Engineer: The target is a GIY-YIG nuclease from Xanthomonadales: MERQPCVYLLASARNGTIYVGVTSDLVTRIWQHREHVAGGFSARHDVTRLVWYEQHDAMESAIQREKRIKKWNREWKLRLIDSSNPSWRDLWPEIIGAVPTANVHGSPPSRG

The starting nanobody, numbered sequentially, is: EVQLVESGGGLVQAGGSLRLSCVASGITLGESRIAWYRQPPGNERDWVATIYQDMTFYADSVKGRFTVSRDNAKNTLYLQMNSLEPEDTATYYCWDRGRKIWGQGTLVTVSS

Backbone model:
């Protein structure tokens, strides 16, 4: 089975609380957040809307990216979301295959 | 070499039931992200349901009526459709997101 490392941002609402995470399996991890089985910050604050993600070829590069984004102030995190997902729509349907335009927001270097 | 083949479609009265099958060859369905889609006449393909590992996800229009399941021994995905409505009339496809492979489809016609 093919899985790709991802860095992702969850939000509680538009302009709400933001959570930064990294995973080797985006669908399983976002499902865990949405079901509140992951615990931690996202469960205590009901932060479950997937608003941004980025695929990586290696887990090490995803971890380094996640560590950098975690150190950003809020304005930089908001800018990251706004540039690719200005409506802050939930990207969950995209990653479970419920919309045909998968991966439009998966990699910032991807320019069409 | 890799194929998905749907079957089980047919004509059924509103309120009736059908079970669709999607048989895979050349791949193992086990931990793959597999989805059912449907294409109503004259319309685009719409997502119906996804199975990933032990997780299942459904479009709102089919929740409570449709159930997706997998038989790993037969390498087969099923879609049990109950309480069928004329709006469920469509060609039904299975989709392997990882390999970007569609089946050829099976037609379901629900008459009132």
């Amino acid at each position: 089975m093919e899985r790709q490392p991802c860095v992702y941002l969850l939000a509680s609402a538009r302009n709400g609380t933001i959570y930064v995470g990294v995973t080797s399996d985006l669908v399983t991890r976002i499902w865990q957040h949405r079901e509140h089985v992951a615990g931690g910050f996202s469960a205590r604050h009901d932060v479950t809307r997937l608003v941004w993600y980025e695929q990586h070829d290696a887990m090490e590069s995803a971890i380094q990216r996640e560590k950098r984004i975690k150190k950003w102030n809020r304005e930089w995190k908001l800018r990251l979301i706004d540039s690719s997902n200005p409506s802050w729509r939930d990207l969950w349907p995209e990653i479970i295959g419920a919309v045909p335009t998968a991966n439009v927001h998966g990699s910032p270097p991807s320019r069409g | 070499e890799v194929q998905l083949v749907e079957s089980g479609g047919g004509l059924v009265q509103a309120g009736g039931s059908l079970r669709l099958s999607c048989v895979a060859s050349g791949i193992t369905l086990g931990e793959s992200r597999i989805a059912w889609y449907r294409q109503p006449p004259g319309n685009e393909r719409d997502w119906v349901a996804t199975i990933y590992q032990d997780m299942t996800f459904y479009a709102d229009s089919v929740k409570g009526r449709f159930t997706v399941s997998r038989d790993n021994a037969k390498n087969t995905l099923y879609l049990q459709m109950n309480s069928l409505e004329p709006e469920d009339t469509a060609t039904y496809y299975c989709w392997d997101r990882g390999r970007k492979i569609w089946g050829q489809g099976t037609l379901v016609t629900v008459s009132s």

Analyst: All structures and binding outcomes here are computed, not measured.

Engineer: The first trial is T50N in CDR2. The starting binder has no reliable pose, so Thr50's contacts are unknown. Is the variant predicted to bind better?

Analyst: No, predicted worse. It also lacks a reliable pose, so contacts cannot explain why.

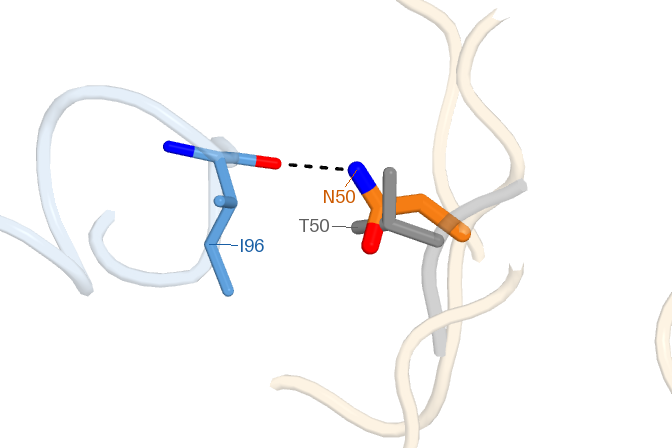
T50N near target Ile96, with the old side chain gray, the new one orange and target residues blue. Here and below, any dashes link polar atoms that lie close in one sampled model; a bond that most other predictions lack is treated as absent in the text.

Engineer: Should Y52F, at another CDR2 position with unknown contacts, bind worse than the parent sequence?

Analyst: Yes, it should. Phenylalanine lacks tyrosine's hydroxyl, but neither design docks clearly enough to show what that costs.

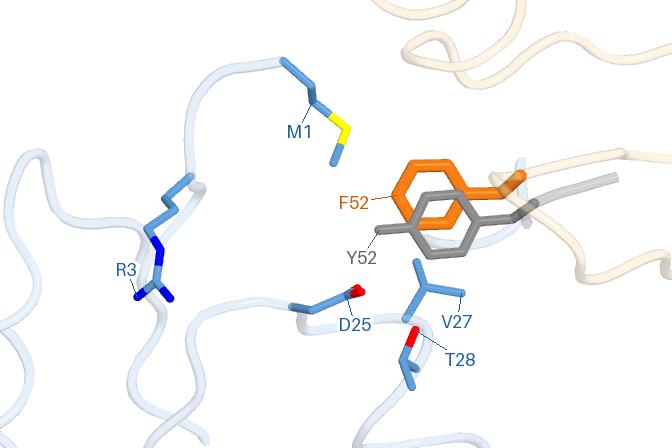
Y52F near target Asp25, Val27 and Thr28.

Engineer: Quick check on F57Y, also in CDR2 with no known partners: gain, loss, or wash?

Analyst: A predicted loss. The pose stays uncertain, leaving the added hydroxyl's effect unexplained.

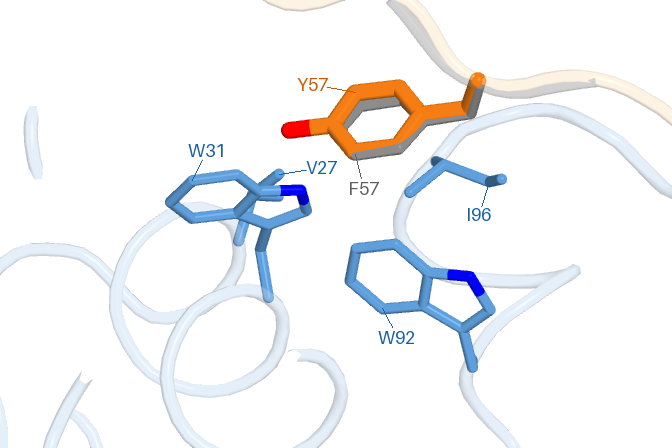
F57Y near target Trp31, Trp92 and Ile96, with the old binder laid onto the new pose.

Engineer: M55L replaces a CDR2 methionine, again with unknown contacts. Is it predicted to be the better binder?

Analyst: Yes, predicted better, and it becomes the parent sequence. The binder now has a credible pose, with Leu55 against target Trp31 on a helix. A branched, less flexible side chain may settle more readily on that ring.

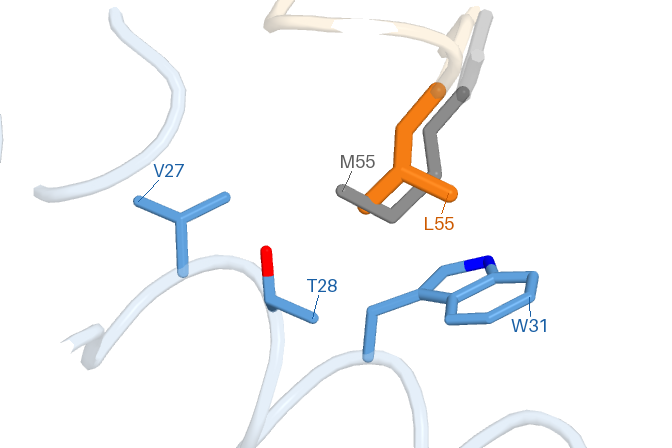
M55L near target Val27, Thr28 and Trp31.

Engineer: L55F puts a ring where Leu55 meets target Trp31. Should it bind worse?

Analyst: Yes, far worse by prediction, and the pose becomes unreliable. Phenylalanine is hydrophobic too, so its size or flat shape is the likelier problem.

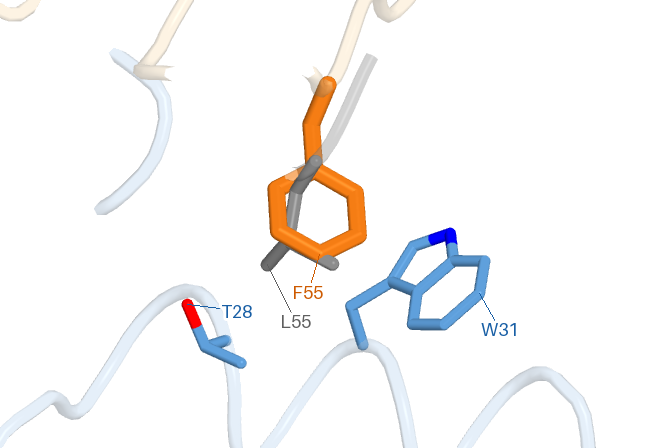
L55F near target Thr28 and Trp31.

Engineer: In CDR2, Gln53 hydrogen-bonds to target Asp25. Is Q53H a gain, loss, or wash?

Analyst: A predicted wash, so Gln53 stays. His53 instead touches and hydrogen-bonds to target Arg3, while binder Tyr37 gains contact with target Pro100. One polar contact may simply replace another.

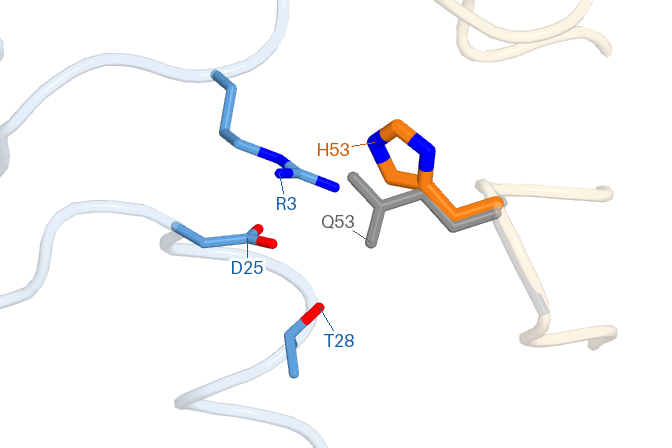
Q53H near target Arg3, Asp25 and Thr28.

Engineer: Binder Tyr52 hydrogen-bonds to target Asp25 and rests against it and Val27. Is Y52L predicted to bind better?

Analyst: No, predicted far worse, with no dependable pose. Leucine offers neither the ring nor the hydroxyl, which probably serve this partly polar, partly hydrophobic patch together.

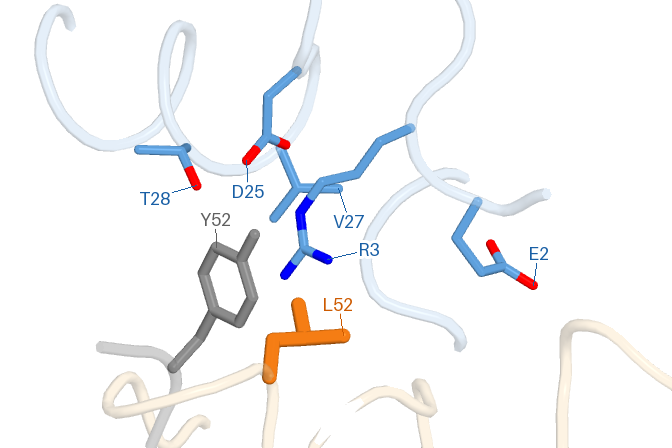
Y52L near target Asp25, Val27 and Thr28.

Engineer: Should L55Y, replacing the leucine on target Trp31, bind worse than the parent sequence?

Analyst: Yes, it should bind far worse, and it has no convincing pose. Both aromatic replacements fare badly, suggesting this spot suits a compact aliphatic group.

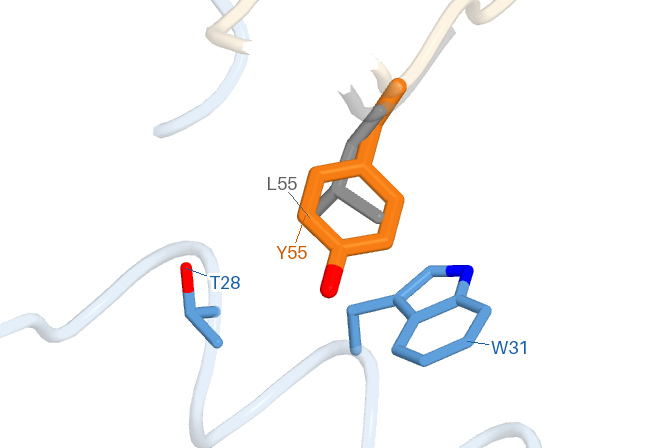
L55Y near target Thr28 and Trp31.

Engineer: Binder Thr50 touches target Ile96 and hydrogen-bonds to its backbone, while Trp95 in CDR3 grazes target Gly97 and Thr101. T50S+W95F: gain, loss, or wash?

Analyst: A predicted loss. Ser50 keeps the hydrogen bond but loses the packing. Phe95 meets target Thr101, and binder Arg97 meets target Gly97, but binder Arg33 loses its hold on target Ile95 and Ile96. Threonine's methyl may matter, though neither substitution is tested alone.

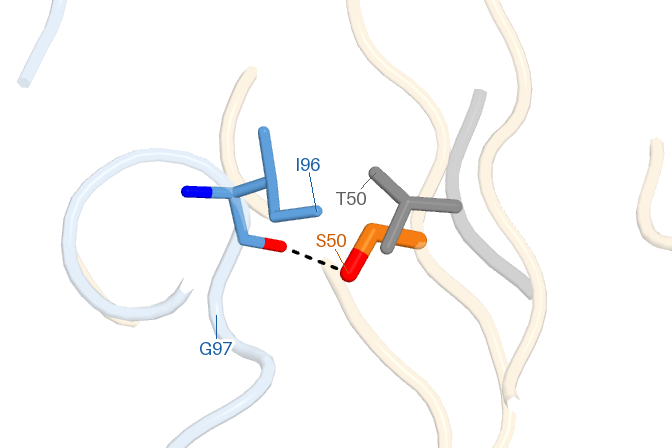
T50S near target Ile96 and Gly97.

Engineer: Arg33 in CDR1 has three target partners: a salt bridge to Glu2, a hydrogen bond to Ile95's backbone and packing against Ile96. Binder Tyr52 engages target Asp25 and Val27. Is R33E+Y52T predicted to bind better?

Analyst: No, predicted far worse, without a trustworthy pose. Glu33 might repel target Glu2, but losing the tyrosine could be enough, as Y52L suggests.

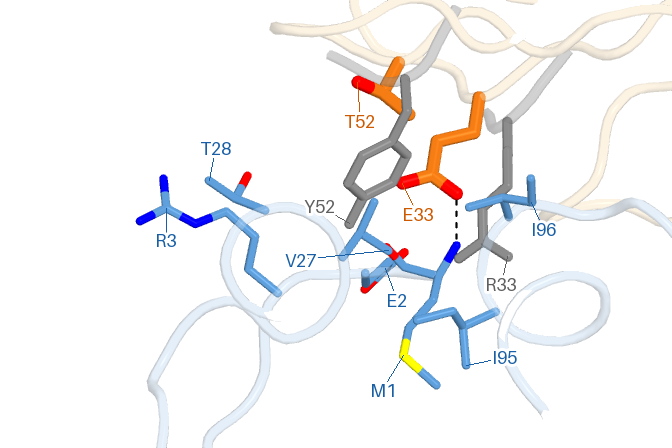
R33E+Y52T near target Glu2, Val27, Ile95 and Ile96.

Engineer: Binder Gln53 hydrogen-bonds to target Asp25, and Arg97 in CDR3 to the backbone of target Glu94. Should Q53K+R97K bind worse?

Analyst: No, it should bind better, and both substitutions carry forward. Lys53 forms a salt bridge with target Asp25, Lys97 lies against target Ile95 and Gly97, and binder Tyr37 reaches target Pro100. Either charge pairing or packing could account for the gain.

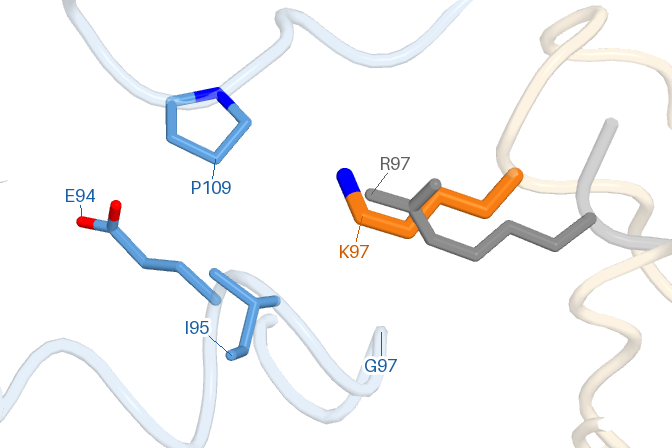
R97K near target Glu94, Ile95 and Gly97.

Engineer: Y52I+K53R replaces the tyrosine on target Asp25 and Val27 and the lysine paired with that aspartate. Gain, loss, or wash?

Analyst: A predicted loss, with a shifted pose. Ile52 touches target Val27 and Ile96 but lacks the hydrogen bond, and binder Thr50 gains packing against Ile96. Arg53 keeps the salt bridge and hydrogen-bonds to target Thr28, yet presses against target Arg3. The lost bond or the neighboring positive charges may outweigh the new contacts.

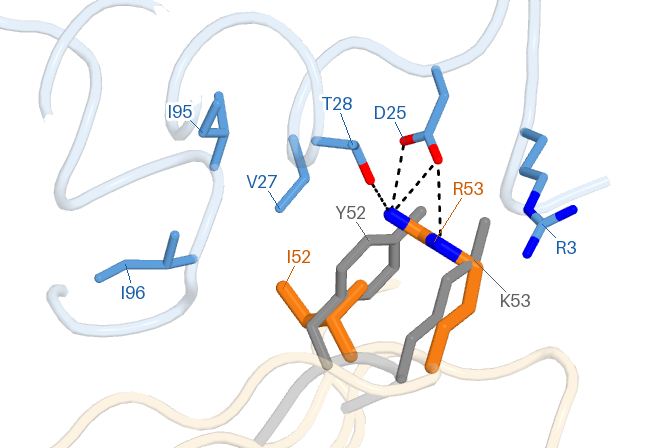
Y52I+K53R near target Arg3, Asp25, Val27, Thr28 and Ile96.

Engineer: In the parent sequence, Arg33 now touches target Val27 and hydrogen-bonds to the backbone of target Ile95. Is R33L predicted to bind better?

Analyst: Yes, predicted far better, and it is kept. Leu33 trades those contacts for packing against target Ile96. Leucine probably suits this hydrophobic surface because it covers it without the cost of pulling a charged group out of water.

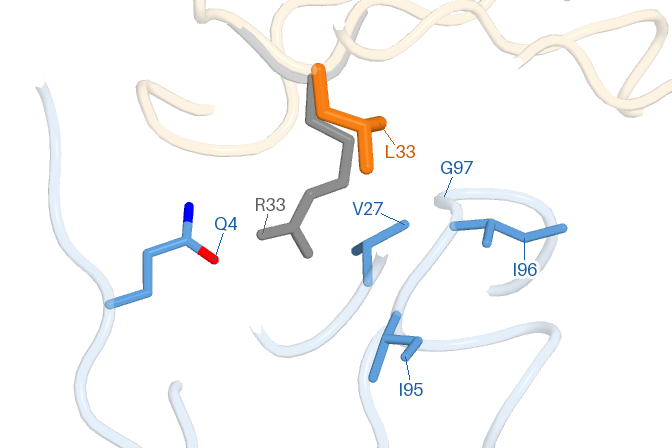
R33L near target Val27, Ile95 and Ile96.

Engineer: K53N replaces the lysine that forms a salt bridge with target Asp25. Should it bind worse?

Analyst: No, it should bind about the same, so Lys53 stays. Asn53 only brushes target Asp25 and Thr28, while target Glu2 gains packing with binder Leu33 and Tyr52 and a salt bridge with binder Lys97. Either these compensate, or the original bridge contributes little.

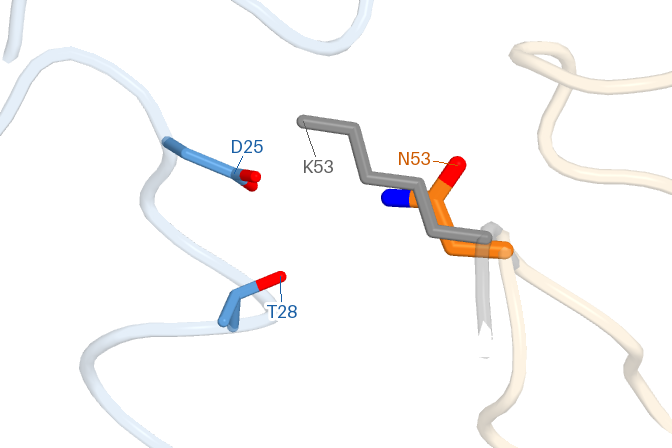
K53N near target Asp25 and Thr28.

Engineer: Binder Tyr52 still engages target Asp25 and Val27, while Lys100 in CDR3 has no lasting partner. Y52K+K100R: gain, loss, or wash?

Analyst: A predicted loss. Lys52 forms a salt bridge with target Asp25 and touches Val27, and Arg100 skims target Asn103. A charge pair seems not to replace the tyrosine, although K100R may share the blame.

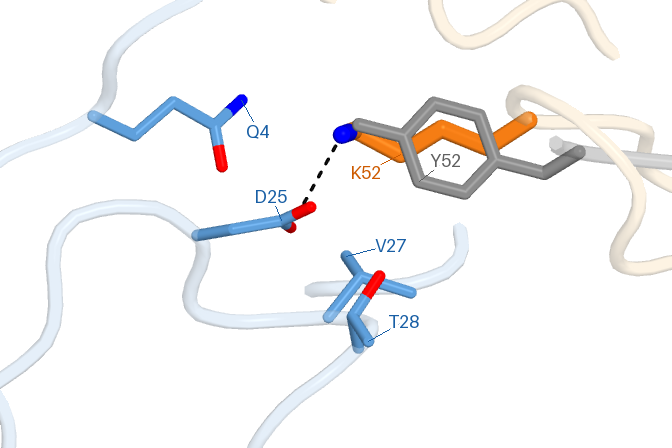
Y52K near target Asp25, Val27 and Thr28.

Engineer: Glu31 in CDR1 lightly contacts target Glu2, and binder Thr50 hydrogen-bonds to the backbone of target Ile96. Is E31R+T50I predicted to bind better?

Analyst: No, predicted far worse. Arg31 just grazes target Met1, and Ile50 presses on target Ile96, Gly97 and Ala98 without the hydrogen bond. The pose shifts: binder Trp47 leaves target Ile96 and gains Val99, binder Asp46 meets target Pro100, and binder Trp95 loses target Gly97. Replacing a hydroxyl with bulk may dislodge the binder, but the substitutions' effects cannot be separated.

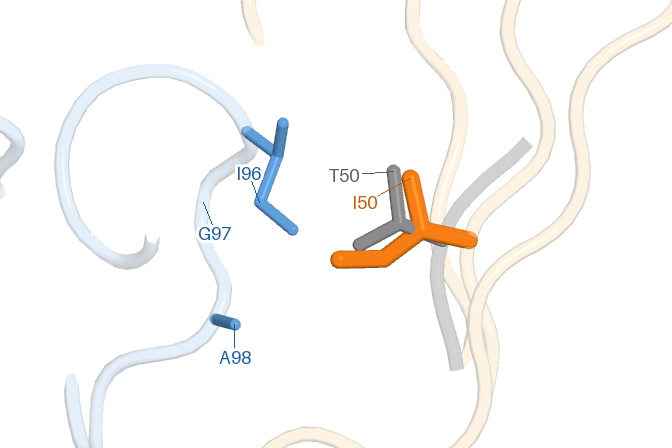
T50I near target Ile96, Gly97 and Ala98.

Engineer: Binder Phe57 now sits against target Trp31, Trp92 and Ile96. Should F57Y bind worse than this parent sequence?

Analyst: Yes, it should bind far worse. Tyr57 touches the same residues, so contacts alone do not explain it. Its hydroxyl may be costly to bury in this hydrophobic cluster.

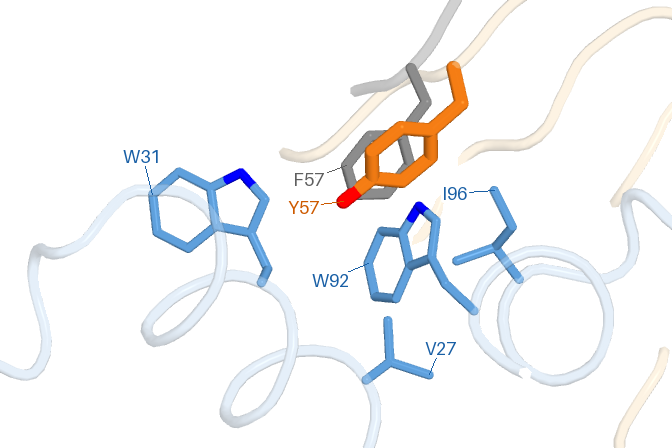
F57Y near target Val27, Trp31, Trp92 and Ile96.

Engineer: Which design is best overall?

Analyst: M55L+Q53K+R97K+R33L, which has a confidently modelled interface and is predicted to bind far better than the start: EVQLVESGGGLVQAGGSLRLSCVASGITLGESLIAWYRQPPGNERDWVATIYKDLTFYADSVKGRFTVSRDNAKNTLYLQMNSLEPEDTATYYCWDKGRKIWGQGTLVTVSS

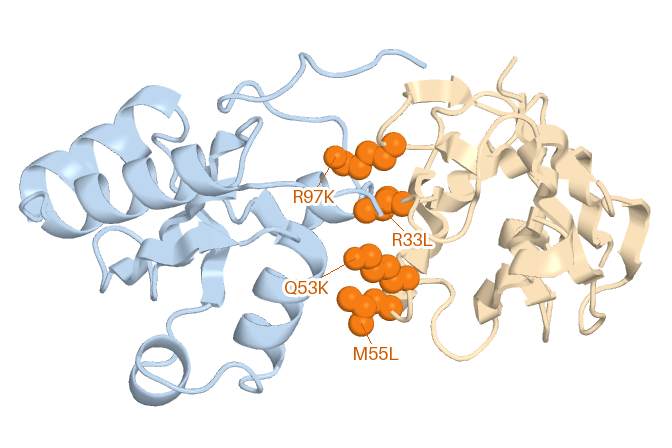
The final complex, with the target pale blue, the binder pale orange and side chains that differ from the start as orange spheres.

Engineer: What does this target want from a binder?

Analyst: The predictions favor well-fitted hydrophobic side chains on its helices: Leu33 on target Ile96, Leu55 on target Trp31, and Phe57 against both and target Trp92. They also favor two hydroxyl-bearing residues, the small Thr50 at the backbone of target Ile96 and the aromatic Tyr52 across target Asp25 and Val27.

Around these, framework Tyr37 and Trp47 and CDR3 Trp95 and Lys97 hold the target stretch from Ile95 to Ala98, while binder Arg99 pairs with target Glu2. Binder Lys53 and Lys97 are favored together, though position 53 tolerates several polar residues.

In the binder, the predictions argue against phenylalanine or tyrosine at 55, a hydroxyl at 57 and replacing Tyr52. Less conclusively, they also discourage replacing Thr50 or putting an acid at 33.